# Editing a nanobody against a mercuric ion binding protein

The surface this nanobody covers consists of a helix bearing both hydrophobic and positively charged side chains, the end of another helix, and the neighbouring loops. It belongs to a mercuric ion binding protein from Acetobacteraceae, and the sequence may represent just one domain.

Target: MKPITRLAAALGLVLATGTMASAAEQMATLEVQNVSCVTCAPIVKRTLTRVPGVSRVAVTEGNGTATATVTFDTAKADVAALVQATTNAGFPSRAVQ

Starting nanobody: QVQLVESGGGLVQAGGSLRLSCAASGSISGAWAVGWYRQAPGKQRELVAVILRRGRRLYADSVEGRSTISSDNAKNTVYLQLSSLKPEDTAVYYCNALYKPYGNPRRFPSYWGQGTQVTVSS

The predicted pose of the binder on its target:
């Protein structure tokens, strides 16, 4: 009896939490220029991670560029803020898609 | 070509502080980025702190709030002040200077120092 009751309460809390988190986040993909050195990708990643509202950054290097996939809270950030952050750090970028 | 020489490492107790210095043989005021990286045994080299063009400073999460990067352009020297040191800060600390030469090269030249050991004992 008690284990079933506790499981039902736990399920209710999980549903409420998950719904709020999913509604607020968005993913953007940026093409980032000037990624032409071994230290460049870490700098880009840190630059994006510090933008308020960003929760996840993945950076994949190419030839002189990188693709940054950024998950962020749309109440705190937008794509323009992400582009401005990398640009101000010396890595001009643009949104793709 | 730029040569970088780190100094200021050593053995320090947890909670202590160190100031690392990176002396460059050329101008650091023209660098695109100059800063500090570290490599602990068995780990990949990671960013610690960097000064970007126009003076913006970035810090790794692990040292933010207890480190300060600065430069003295007249001496071509970059400093990293570390405080509240922890055993997990034990690593070889490397200076790196990144330049973007005139034009649009496919690769930007960067230069590494030989490293200075920091050991934090409990």
């Amino acid at each position: 009896m008690k284990p079933i009751t506790r499981l039902a309460a736990a399920l209710g809390l999980v549903l409420a939490t998950g719904t709020m988190a999913s509604a607020a986040e968005q993913m953007a993909t940026l093409e980032v220029q000037n990624v032409s050195c071994v230290t460049c990708a870490p700098i880009v990643k840190r630059t994006l991670t510090r933008v308020p509202g960003v929760s996840r950054v993945a950076v994949t290097e190419g030839n002189g560029t990188a693709t940054a996939t950024v998950t962020f809270d749309t109440a705190k950030a937008d794509v323009a803020a992400l582009v401005q952050a990398t640009t101000n750090a010396g890595f001009p970028s643009r949104a793709v898609q | 070509q730029v040569q970088l020489v780190e100094s200021g490492g050593g053995l320090v107790q947890a909670g202590g502080s160190l100031r690392l210095s990176c002396a460059a043989s050329g101008s650091i005021s023209g660098a695109w980025a100059v800063g500090w990286y570290r490599q602990a045994p068995g780990k990949q080299r990671e960013l610690v702190a960097v000064i970007l063009r126009r003076g913006r400073r970035l810090y790794a999460d692990s040292v933010e709030g207890r480190s300060t990067i600065s430069s003295d352009n007249a001496k071509n020297t970059v400093y990293l002040q570390l405080s509240s040191l922890k055993p997990e800060d034990t690593a070889v600390y490397y200076c790196n200077a990144l330049y973007k030469p005139y034009g649009n090269p496919r690769r930007f030249p960067s230069y590494w120092g030989q490293g200075t050991q920091v050991t934090v004992s409990s």

Residues are numbered sequentially along each chain, not by an antibody scheme. All structures and effects here come from comparing computed models, and none is measured. Each mutant is made from, and judged against, the best design so far, called the working design. Edits are always in the binder.

## p.Asn96Tyr and p.Arg107Leu

This pair of CDR3 edits is predicted to be very harmful. Binder Asn96 only grazes target Thr39, as Arg107 does target Ser36. The mutant has no reliable pose, so its contacts are unknown and neither edit can be singled out.

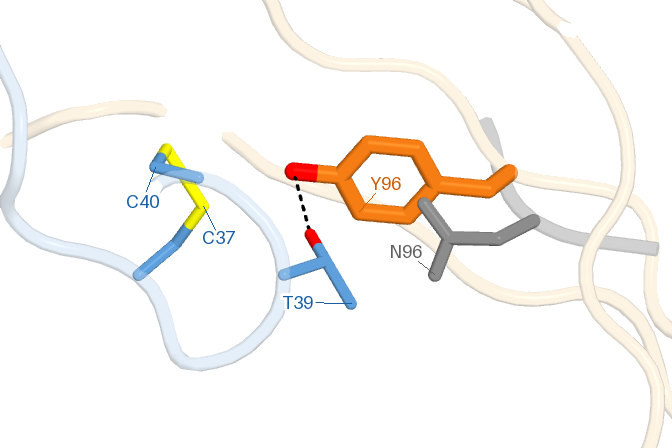
p.Asn96Tyr near target Cys37, Thr39 and Cys40, with the old side chain gray, the new one orange and target residues blue. Throughout, dashed lines are the polar contacts of just the one model drawn; only those that persist from model to model count as bonds in the text.

## p.Asn96Arg and p.Phe108Gln

With these two CDR3 edits, the nanobody is predicted to bind far worse. The original Phe108 rests against target Asn34 and Ser36, and its backbone hydrogen-bonds to that of Ser36. Losing the ring or adding a long, charged residue at 96 could be responsible, but the mutant cannot be placed with confidence.

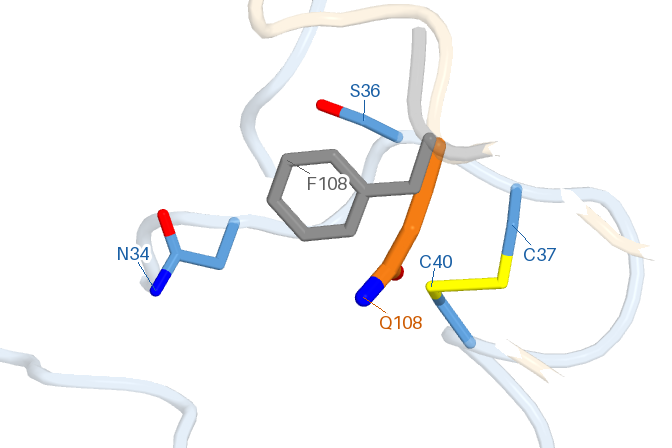
p.Phe108Gln overlaid on the working design's pose, near target Asn34, Ser36, Cys37 and Cys40.

## p.Arg106Tyr

Tyrosine at this CDR3 position is predicted to weaken binding. Arg106 makes a backbone hydrogen bond to target Ser36, whereas Tyr106 leans on target Gly64 instead. The new packing apparently does not repay the lost bond.

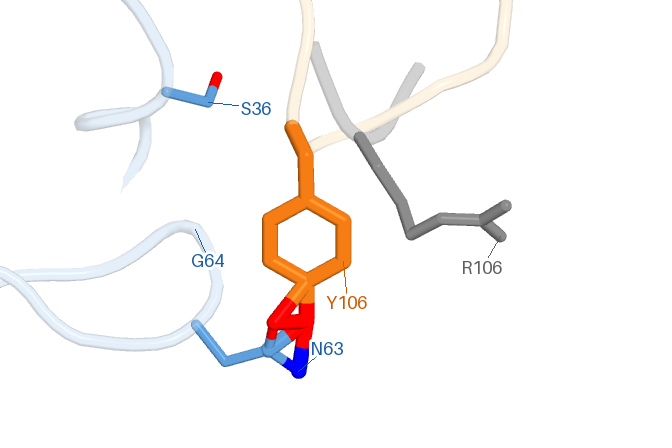
p.Arg106Tyr with target Ser36, Asn63 and Gly64.

## p.Phe108Ser

The modelled interface deteriorates with serine at 108. It hydrogen-bonds to target Ser36, but the ring's packing and the backbone-to-backbone bond disappear, as does the bond from binder Arg106 to Ser36. The ring may help hold this stretch of CDR3 against the target loop.

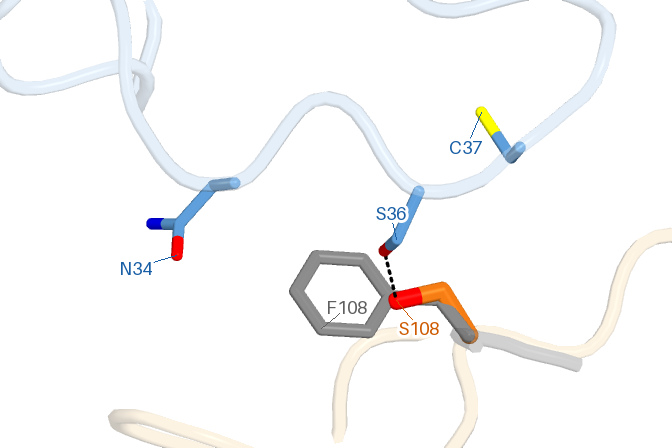
p.Phe108Ser with target Asn34, Ser36 and Cys37.

## p.Asn96Ser and p.Arg107Ala

Shortening both side chains is predicted to destabilize the complex severely, and no dependable pose emerges. The originals hardly reach target Thr39 and Ser36, so direct contacts do not explain the result. One or both may support the shape of CDR3.

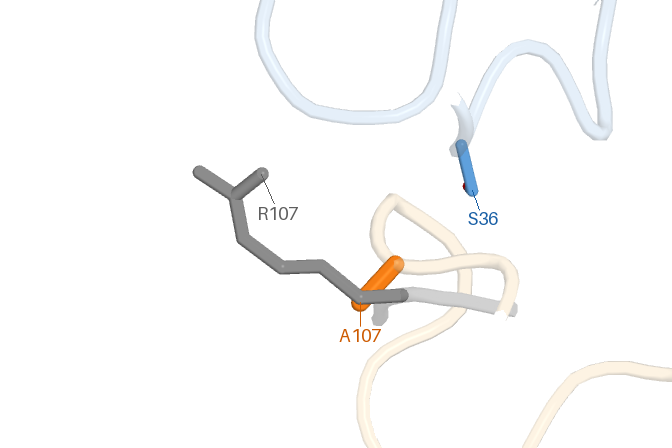
p.Arg107Ala overlaid on the working design's pose, beside target Ser36.

## p.Leu58Glu

Glutamate at this CDR2 position is predicted to be very harmful. Leu58 lies against target Arg46 and Thr47. An acid beside an arginine looks attractive, but arginine also has a hydrocarbon stem that leucine can cover. That nonpolar contact probably matters, although the mutant's pose is too uncertain to confirm it.

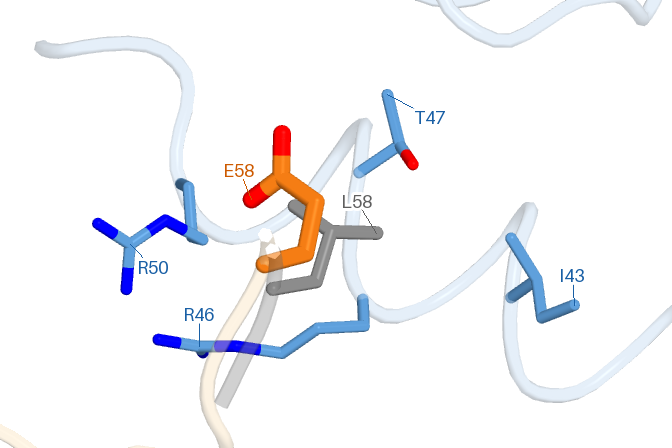
p.Leu58Glu with target Ile43, Arg46, Thr47 and Arg50.

## p.Lys100Asn

This CDR3 mutant is predicted to bind much worse and has no trustworthy pose. Lys100 merely brushes target Asn34, a contact too slight to account for the effect.

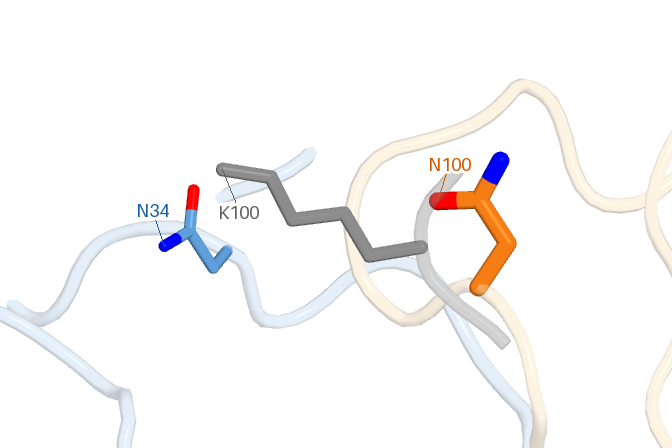
p.Lys100Asn beside target Asn34.

## p.Leu98Trp and p.Phe108Tyr

Together, these CDR3 edits are predicted to weaken binding greatly. Leu98 sits against target Cys37, and Phe108 against Asn34 and Ser36. Both replacements are larger, so crowding is plausible, but there is no reliable pose to check.

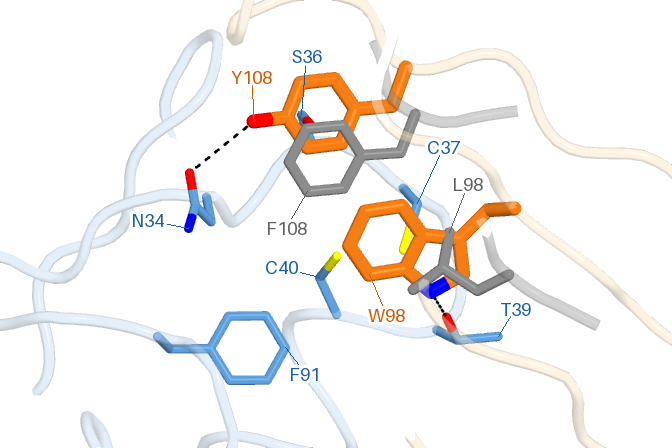
p.Leu98Trp and p.Phe108Tyr with target Asn34, Ser36, Cys37, Cys40 and Phe91.

## p.Trp32Gln and p.Asn96Tyr

The modelled interface deteriorates sharply with this pair, leaving the binder's placement uncertain. Trp32 in CDR1 covers target Gly90, where the lack of a side chain lets a flat ring approach closely. Glutamine may fill that space poorly, though the tyrosine at 96 could also be responsible.

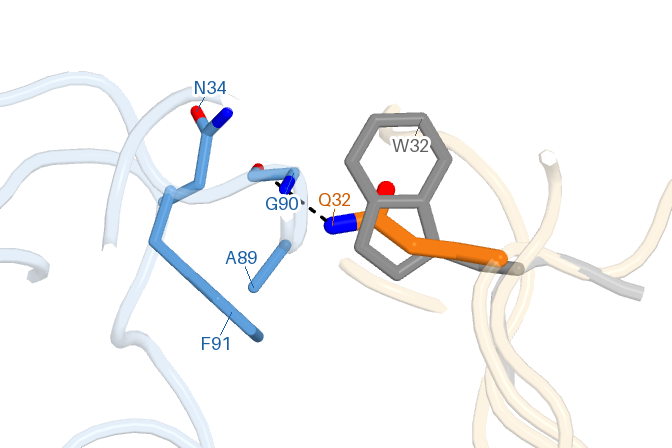
p.Trp32Gln with target Asn34, Ala89, Gly90 and Phe91.

## p.Leu52Asn

Asparagine at this CDR2 position is predicted to destabilize the complex greatly. Leu52 nestles against target Ile43 and Ala89, both nonpolar. The mutant has no dependable pose, but an amide of similar size would find few hydrogen-bond partners on that patch.

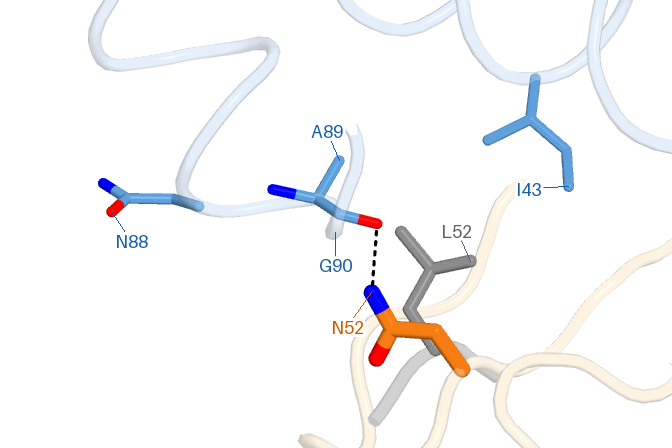
p.Leu52Asn with target Ile43, Asn88, Ala89 and Gly90.

## p.Leu52Tyr

Tyrosine here is also predicted to be very harmful, again without a reliable pose. Taken with the asparagine result, this suggests that target Ile43 and Ala89 suit a side chain that is both nonpolar and moderate in size.

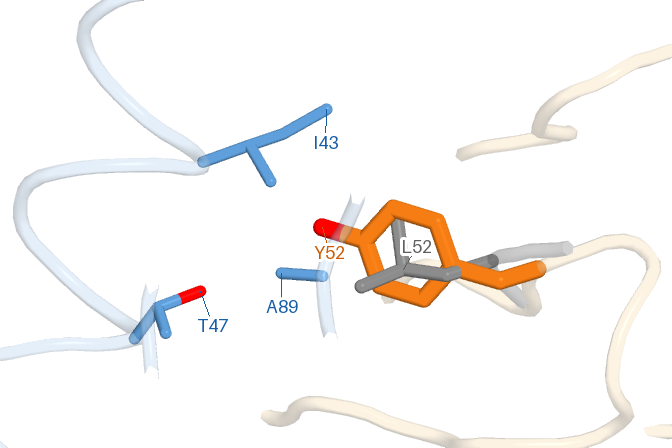
p.Leu52Tyr overlaid on the working design's pose, near target Ile43, Thr47 and Ala89.

## p.Leu98Met and p.Phe108Tyr

This combination is predicted to bind worse. Met98 keeps leucine's contact with target Cys37 and also reaches Cys40. Tyr108 retains the packing and backbone bond with Ser36 but loses Asn34. That loss may outweigh methionine's gain, although the two effects are not separated.

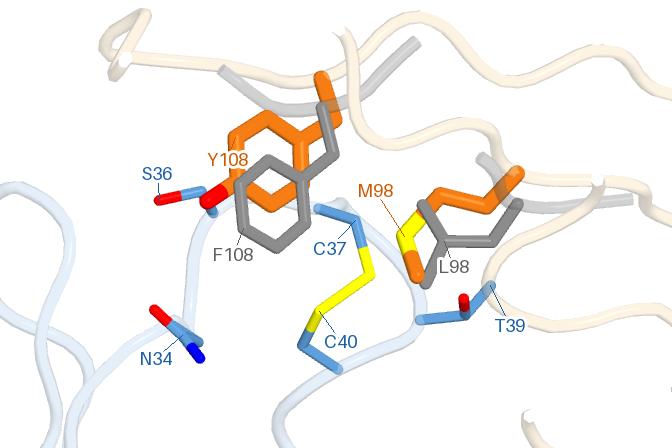
p.Leu98Met and p.Phe108Tyr with target Asn34, Ser36, Cys37, Thr39 and Cys40.

## p.Tyr59Asp

Aspartate at this CDR2 position is predicted to strengthen binding, and the mutant becomes the working design. Both old and new residues hydrogen-bond to target Arg46 through their backbone, while binder Glu64 loses its salt bridge to Arg50. The contacts therefore do not explain the gain. Extra negative charge near the target's arginines may help at longer range.

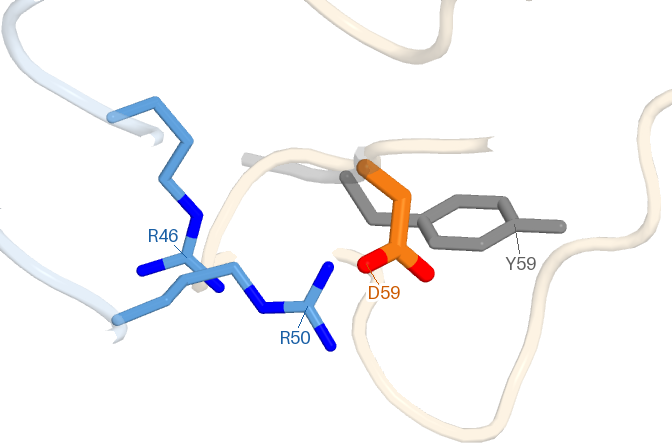
p.Tyr59Asp with target Arg46 and Arg50.

## p.Trp32Phe

The modelled interface improves with phenylalanine at 32, so this edit is carried forward alongside Asp59. The smaller ring still covers target Gly90 and now meets Phe91, while binder Lys100 settles against target Asn34. A compact aromatic seems to fit this corner more snugly than tryptophan.

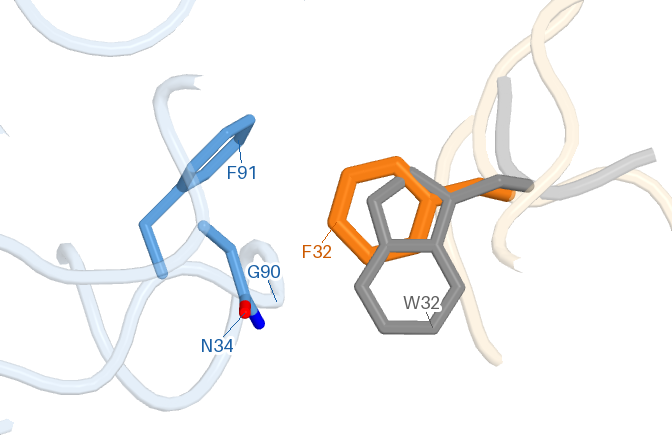
p.Trp32Phe with target Asn34, Gly90 and Phe91.

## p.Asn96Tyr

On its own, tyrosine at 96 is predicted to be harmful. It packs against and hydrogen-bonds to target Thr39, which asparagine scarcely touches. However, binder Val50 loses its packing on Ile43, and binder Asp61 its packing on Arg46. The bulky ring may gain local contact by nudging the binder off the rest of the helix.

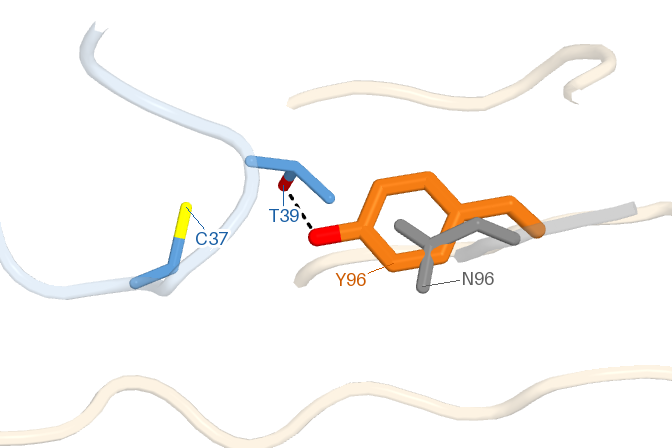
p.Asn96Tyr with target Cys37 and Thr39.

## p.Leu98Val and p.Arg106Leu

These CDR3 edits are predicted to stabilize the complex, and both join the working design. Val98 keeps the contact with target Cys37. Arg106 by now only skims target Ser36, whereas Leu106 restores the backbone hydrogen bond and packs against Asn63.

Elsewhere, binder Phe32 reaches target Asn34 and binder Asn96 hydrogen-bonds to Thr39, though Asp61 loses its packing on Arg46. The shorter side chains may let CDR3 seat more closely, but neither edit can claim the gain alone.

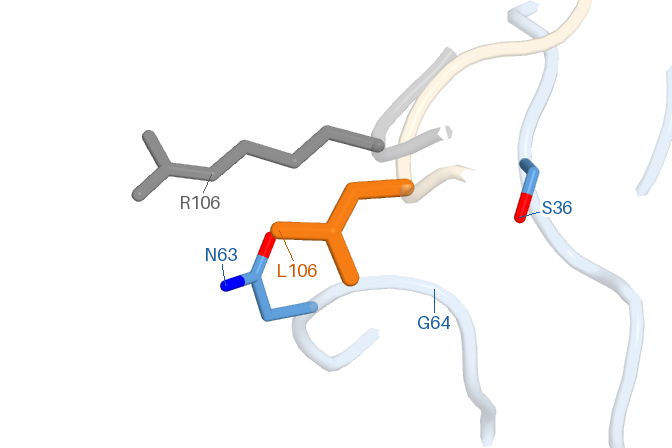
p.Arg106Leu with target Ser36, Asn63 and Gly64.

## p.Phe32Tyr

Adding a hydroxyl at 32 is predicted to be harmless but no real help, so Phe32 stays. Tyrosine keeps the contact with target Phe91 and trades packing on Asn34 and Gly90 for hydrogen bonds to Asn34 and the Gly90 backbone. Binder Lys100 also loses its packing on Asn34. The gains and losses appear to cancel.

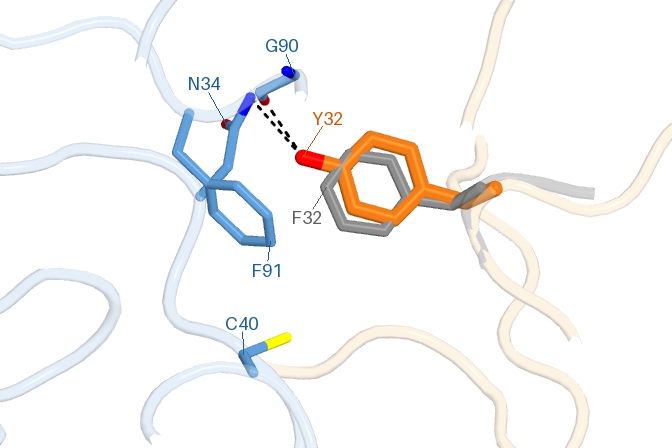
p.Phe32Tyr with target Asn34, Cys40, Gly90 and Phe91.

## p.Phe108Gln

Glutamine alone at 108 is predicted to weaken binding greatly. It hydrogen-bonds to target Asn34 and Ser36, but the ring's packing and the backbone-to-backbone bond are gone. Binder Phe32 and Lys100 also stop packing on Asn34.

New links from binder Lys100 to Asn34 (a hydrogen bond) and Asp59 to Arg50 (a salt bridge) do not compensate. As with serine, polar contacts seem a poor substitute for the ring.

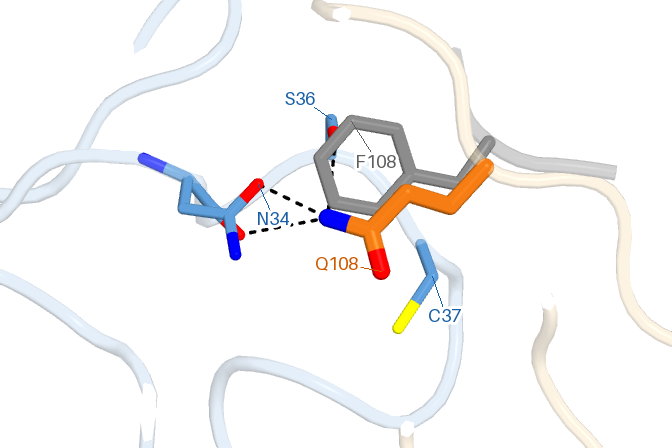
p.Phe108Gln with target Asn34, Ser36 and Cys37.

## What this target wants from a binder

The best design carries p.Trp32Phe, p.Tyr59Asp, p.Leu98Val and p.Arg106Leu. It is predicted to bind far better than the starting nanobody, and its interface is modelled with confidence.

Final sequence: QVQLVESGGGLVQAGGSLRLSCAASGSISGAFAVGWYRQAPGKQRELVAVILRRGRRLDADSVEGRSTISSDNAKNTVYLQLSSLKPEDTAVYYCNAVYKPYGNPLRFPSYWGQGTQVTVSS

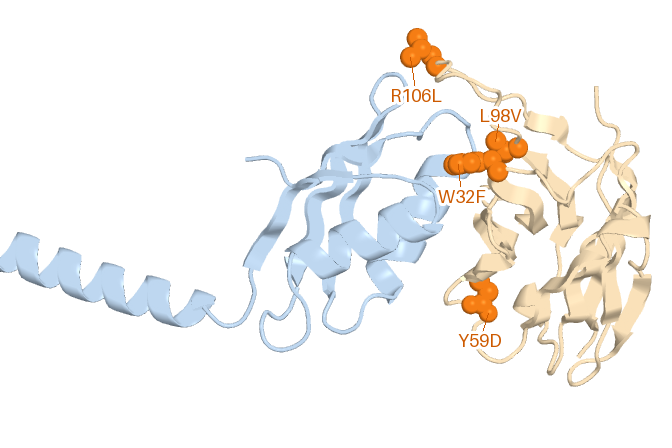
The final complex, with the target pale blue, the binder pale orange and side chains that differ from the start as orange spheres.

Along the target's helices, the predictions favor leucine at binder position 52, against Ile43 and Ala89, and at 58, against Ile43, Arg46, Thr47 and Arg50. Acidic residues suit the area around target Arg46, where binder Asp61 and Glu64 form salt bridges and Asp59 bonds through its backbone. Binder Tyr37, Leu47, Val50 and Trp112 also pack on this helix, but are untested.

At the target's loops, the models prefer Phe108 against Asn34 and Ser36, and phenylalanine or tyrosine at binder position 32 beside Gly90 and Phe91. They also favor the binder pair Val98 and Leu106, with backbone hydrogen bonds to target Ser36 preserved. Binder Asn96 and Lys100 are best kept, however light their starting contacts look.

The predictions argue against asparagine or tyrosine at 52, glutamate at 58, tyrosine at 96 or 106, and serine or glutamine at 108. On this surface, an added hydrogen bond tends not to pay off when it costs close packing.